User: The target is a UspA domain-containing protein from Chytriomyces confervae.

Target sequence: MLASLELEASSVTTGAGYSAVFQEFVLESENINAAAAPTKRTVAIAVDASQYARHAVHWAIDNYLRPDDLVAFINVRAQVIIPAVGLNGDTSLEYAELAEKGHLEDSKLLLGSFMKLVSQKGFVSKGYSVGGFQQRKHAIVEKCAQLNAHVLICASRGVNAVSRALLGSVSDYCAHHCACPVVVVRPTRKELDAMTVPEHHKYPEAIAVPPSAAVNKI

Starting minibinder: MTLEEVIEIMKELTEVQEQYVKEAAEDEDGDDPPPFTLKDLVLHKILVIKEFAEENPEEAKKILQ

Expert: All structures and outcomes here come from computer predictions, and none has been measured.

User: Does changing the binder's E to Q at position 12, H to Y at 44 and L to A at 47 reduce predicted binding?

Expert: No, predicted binding holds. In the starting design, E12 touches target V85, H44 sits among target P83, L87 and Y95, and L47 lies against target E94 and Y95. The mutant's placement is uncertain, so contacts cannot explain the tie. The start remains the working design.

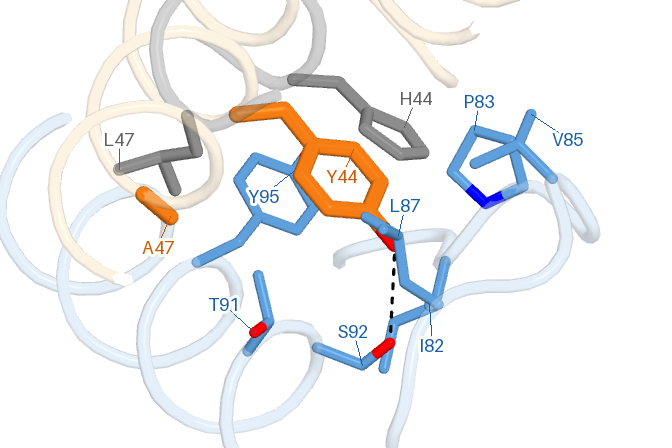
H to Y at 44 and L to A at 47 near target P83, L87 and Y95, with old side chains gray, new ones orange and target residues blue. Each close-up shows one of several predicted models, with close polar atoms joined by dashes; a bond that most other predictions lack is treated as absent in the text.

User: With D to E at position 31 and E to H at 51, is modelled binding stronger or weaker?

Expert: Neither; about equal. Binder D31 hydrogen-bonds to target S169 and V170, and binder E51 to target T91. Whether the replacements keep those bonds is unclear, since the mutant has no reliable pose. Neither change is kept.

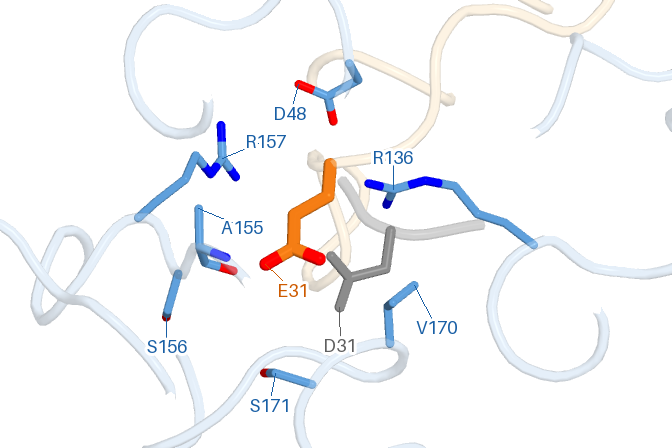
D to E at 31 near target R136, R157 and V170.

User: Do E to G at position 28, D to R at 40 and L to H at 43 improve predicted binding?

Expert: No, it is predicted to fall. Binder E28 bonds through its backbone to target R157, D40 hydrogen-bonds to target H103, and L43 nestles against target Y95, L98 and A99. A polar histidine may suit that greasy patch poorly, but the pose is doubtful and any of the changes could be responsible.

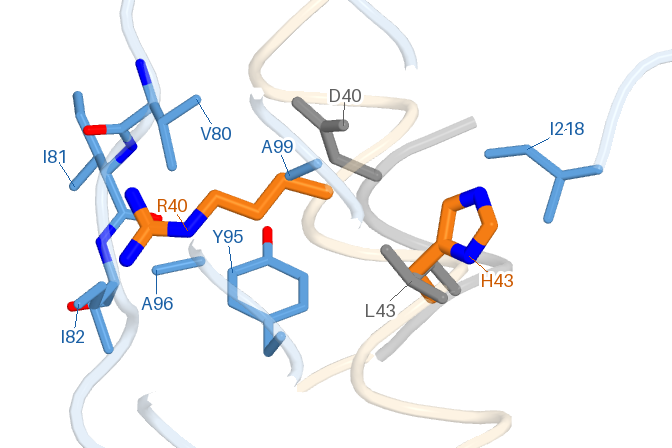
L to H at 43 and D to R at 40, overlaid on the earlier pose near target I81, Y95 and A99.

User: Do E to K at position 28, D to S at 31 and L to D at 47 reduce computed binding?

Expert: Yes, they reduce it. Replacing binder L47 with aspartate would put a negative charge beside target E94, and serine may not reproduce D31's hydrogen bonds. Both ideas are inferences, as the mutant cannot be placed reliably.

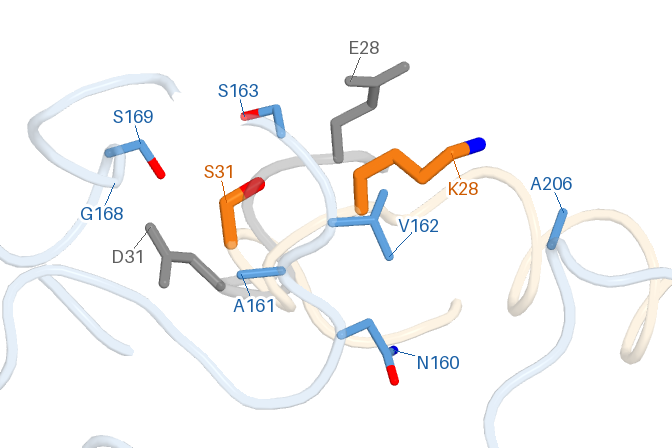
D to S at 31 and E to K at 28, overlaid on the earlier pose near target V162, G168 and S169.

User: Stronger or weaker in the prediction: P to K at position 35 with H to Y at 44?

Expert: Much stronger, and this becomes the working design. Binder position 35 only grazes target Q79 and I81 either way. Y44 keeps histidine's contacts with target P83, L87 and Y95, while trading a hydrogen bond to the V85 backbone for one to S92. The binder shifts, bringing its L13 and V16 against target P83 and its Y20 against I81.

The larger ring plausibly fills this hydrophobic site better. It is not tested alone, though, and it brings no net gain in the first mutant.

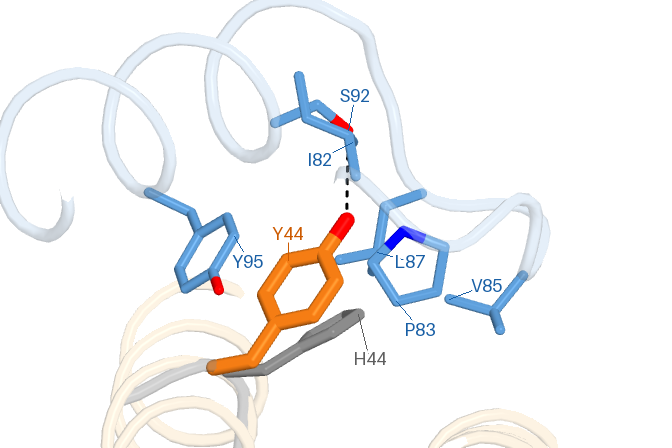
H to Y at 44 among target P83, L87, S92 and Y95.

User: Is the binder expected to bind better with D to Q at position 29, D to E at 31 and K to Y at 39?

Expert: No, it is expected to bind far worse. Binder Q29 loses the backbone hydrogen bond to target S169. E31 gives up a salt bridge with target R157, although it gains bonds to S169 and V170. Y39 cannot replace lysine's salt bridge with target D106, so lost charge pairing may contribute.

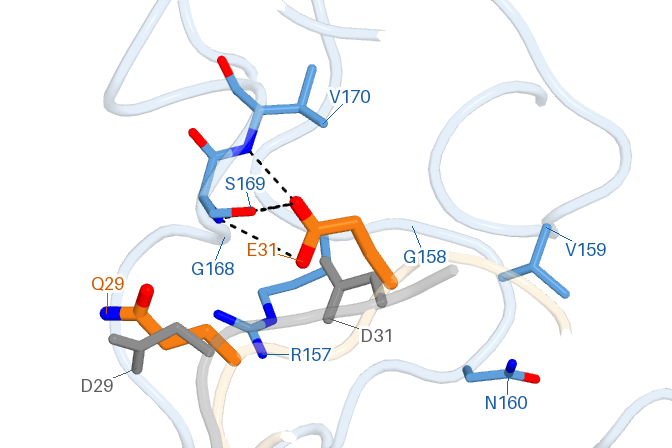
D to E at 31 and D to Q at 29 near target R157, S169 and V170.

User: Does predicted binding drop with Y to D at position 20, V to A at 21, Y to H at 44 and K to M at 45?

Expert: Yes, sharply. Binder D20 loses tyrosine's contact with target I81. H44 still touches target P83, L87 and Y95, but lacks the bond to S92, and the pose shifts. Binder positions 21 and 45 make no lasting contact before or after. That points toward the two tyrosines without separating their effects.

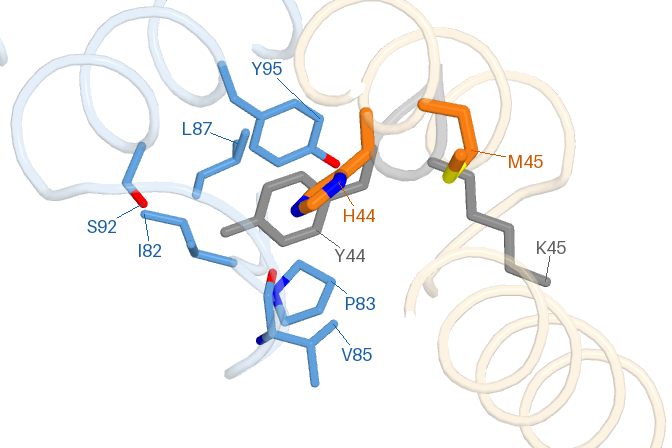
Y to H at 44 and K to M at 45, with target P83, L87, S92 and Y95.

User: Is modelled binding stronger or weaker with D to E at position 31 and F to M at 36?

Expert: Neither; it is about level, and the working design stays. Binder E31 forms a salt bridge with target R136 in place of R157, while M36 keeps phenylalanine's contacts with target P83 and Y95. The loop apparently accepts either acid at 31 and another hydrophobic side chain at 36.

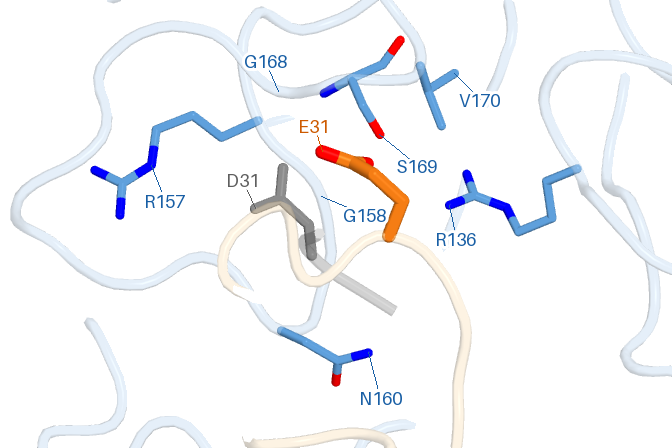
D to E at 31 near target R136, R157 and V170.

User: Do L to H at position 13 and L to Q at 43 help predicted binding?

Expert: No, it falls steeply. Binder L13 rests against target P83 and V85, and L43 against target Y95, L98 and A99. Both changes bring polar groups to largely nonpolar surfaces, a plausible cost, though no dependable pose emerges to confirm it.

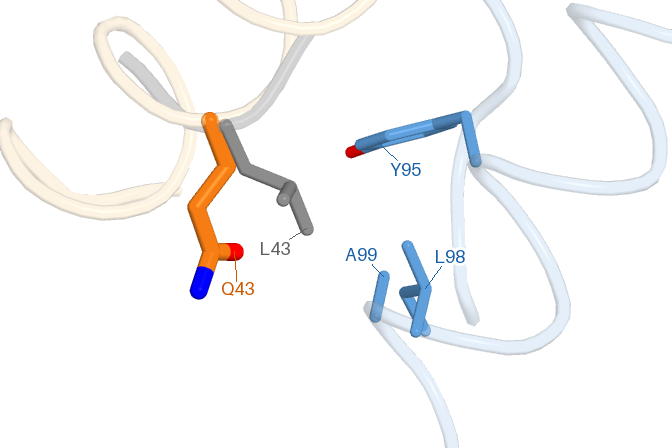
L to Q at 43, overlaid on the earlier pose beside target Y95, L98 and A99.

User: Do Y to V at position 44 and L to K at 47 weaken computed binding?

Expert: Yes, greatly. Valine has neither the ring that binder Y44 sets among target P83, L87 and Y95 nor its hydroxyl. Lysine at 47 could pair with target E94, but may cover Y95 and L98 less well than leucine. The mutant's position is unresolved, so this is tentative.

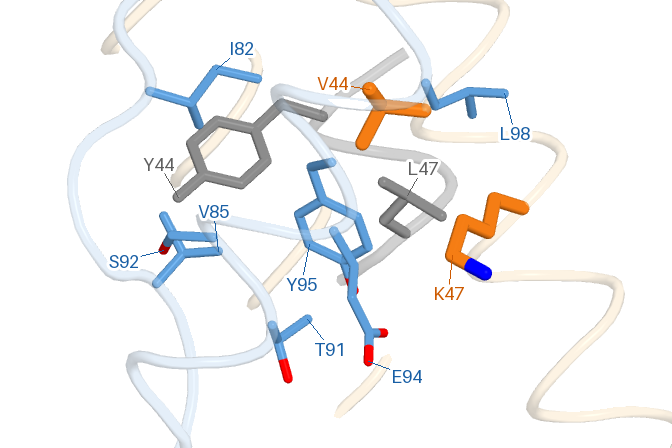
Y to V at 44 and L to K at 47 near target V85, E94 and Y95.

User: Stronger or weaker as predicted: D to G at position 32, P to I at 34, K to P at 35 and E to Q at 51?

Expert: Stronger, making this the working design. Binder G32 loses the salt bridge with target R136, and I34 only brushes A78 and H103, where proline touched Y203. The restored P35 lies against target A78 and I81. Q51 loses the bond to target T91 but touches L87 and hydrogen-bonds to N88 and the backbones of G86 and N88.

An amide can both donate and accept hydrogen bonds, which may suit this target loop. The pose also shifts, so the credit stays with the set.

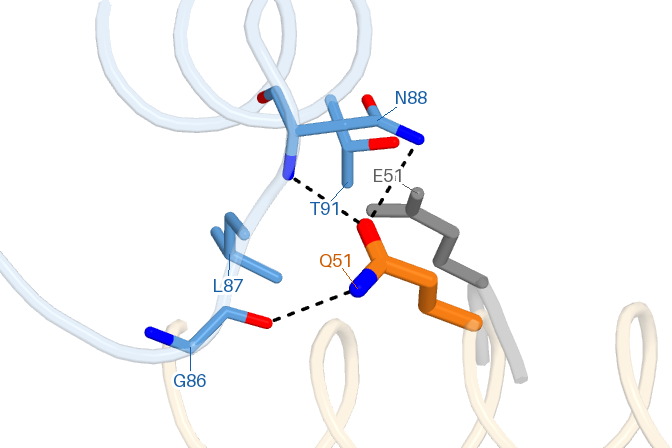
E to Q at 51 beside target G86, L87, N88 and T91.

User: Does predicted binding rise with E to M at position 12, L to V at 13, E to F at 26 and L to M at 47?

Expert: No, it declines. Binder M12 still touches target V85, and M47 keeps leucine's partners while adding target E94. Position 26 stays off the interface. The shorter V13 no longer reaches target P83, and the shifted binder loses backbone bonds to target R157. Either loss could matter.

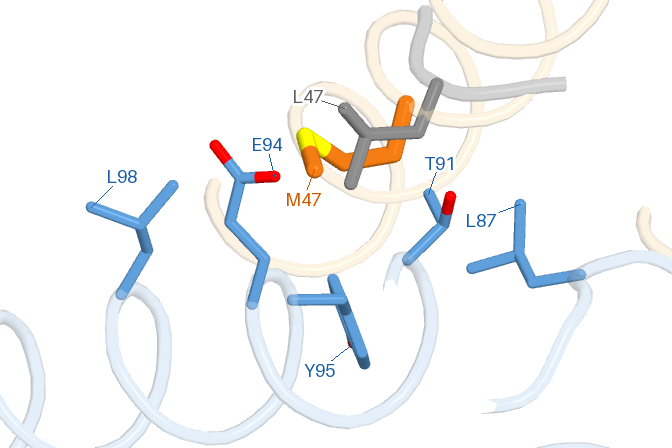
L to M at 47 near target L87, T91, E94 and Y95.

User: Do I to T at position 9, E to K at 28 and P to Q at 33 reduce modelled binding?

Expert: No, they increase it, and all three enter the working design. Binder T9 largely loses contact with target G86, and K28 loses the backbone bond to target R157. Q33 keeps proline's contacts with target A78 and R136 and adds a hydrogen bond to the V76 backbone. That bond may help, as may binder D31 meeting target V170 in the shifted pose. The R157 backbone bonds look dispensable.

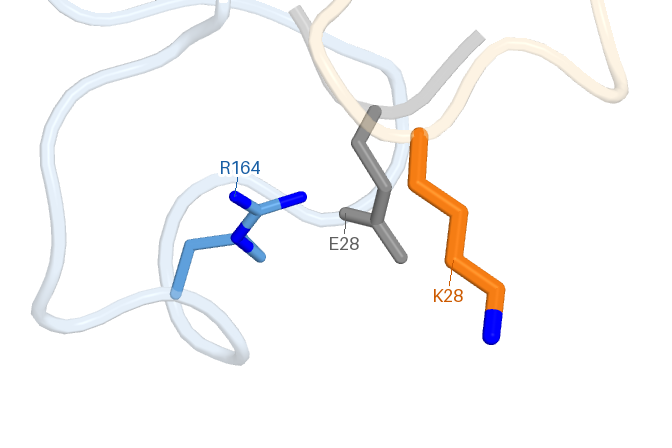
E to K at 28 near target R164, with the old binder overlaid on the new pose.

User: Is expected binding stronger or weaker with D to Q at position 29, I to F at 34, Y to F at 44 and Q to V at 51?

Expert: Much weaker. In the working design, binder D29 bonds to the backbone of target S169, Y44 to those of P83 and V85, and Q51 to those of G86 and N88, while I34 hardly meets the target. Phenylalanine at 44 and valine at 51 cannot make side-chain hydrogen bonds, a likely cost, although the mutant's pose is uncertain.

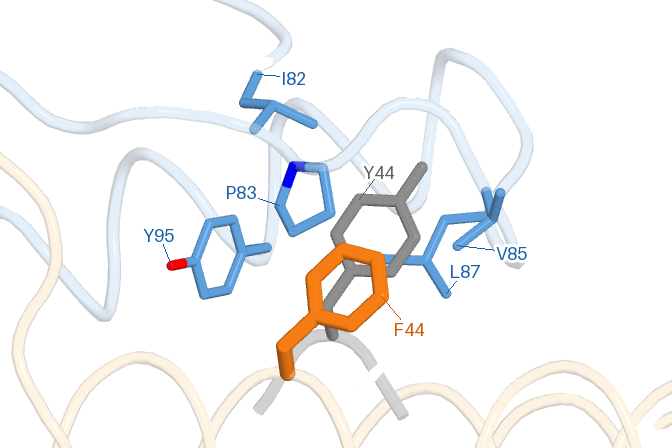
Y to F at 44 near target P83, V85, L87 and Y95.

User: Is predicted binding better with E to F at position 12, K to I at 28, L to F at 38 and Y to T at 44?

Expert: No, it is far worse. Binder E12 touches target V85, while K28 and L38 offer little contact. Threonine at 44 keeps a hydroxyl but probably lacks the reach to bond to target P83 and V85. Without a trustworthy pose, it is only the leading suspect.

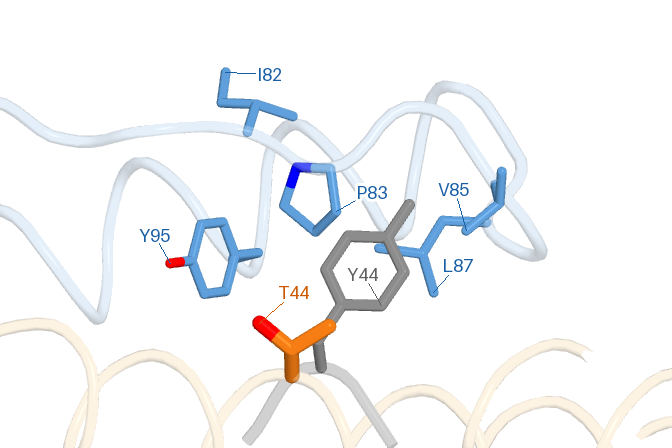
Y to T at 44 near target P83, V85, L87 and Y95.

User: Do E to Q at position 12, L to A at 13, K to P at 28 and Q to E at 51 lower computed binding?

Expert: Yes, they lower it. Binder Q12 keeps target V85, and position 28 stays peripheral, but A13 loses target P83 and V85. E51 regains the bond to target T91 while losing the one to G86, whose backbone may need the amide as a donor. As the pose shifts, binder Y44 also loses its bond to target P83.

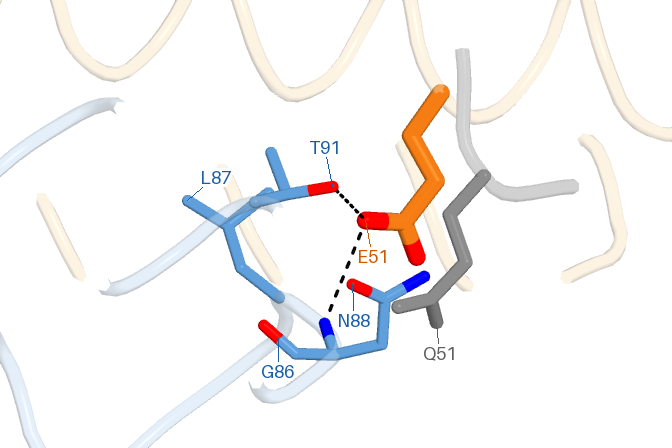
Q to E at 51 beside target G86, L87, N88 and T91.

User: Which design is best overall, and what does this target want?

Expert: The best is the working design that gains T9, K28 and Q33, predicted to bind far better than the start and with a confidently modelled interface: MTLEEVIETMKELTEVQEQYVKEAAEDKDGDGQIPFTLKDLVLYKILVIKQFAEENPEEAKKILQ

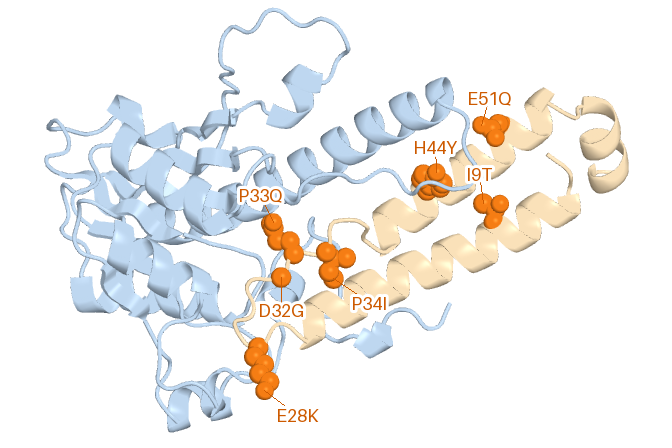
The final complex, with the target pale blue, the binder pale orange and side chains that differ from the start as orange spheres.

The predictions favor covering the target's I81 to L87 loop and the helix face around Y95 with hydrophobic side chains. That means leucines at binder positions 13, 43 and 47, tyrosine at 20, and phenylalanine or methionine at 36. At 44 they favor tyrosine, offering both a ring and a hydroxyl.

Around this core, the favored design pairs binder K39 with target D106, K50 with E94 and D40 with H103. Glutamines at binder positions 33 and 51 bond to target backbone, and the acids at 29 and 31 meet target S169.

The changes to avoid are shrinking L13, putting polar groups at 13 or 43, charging 47 and replacing Y44. Each appears only alongside other changes, so these are trends rather than isolated effects.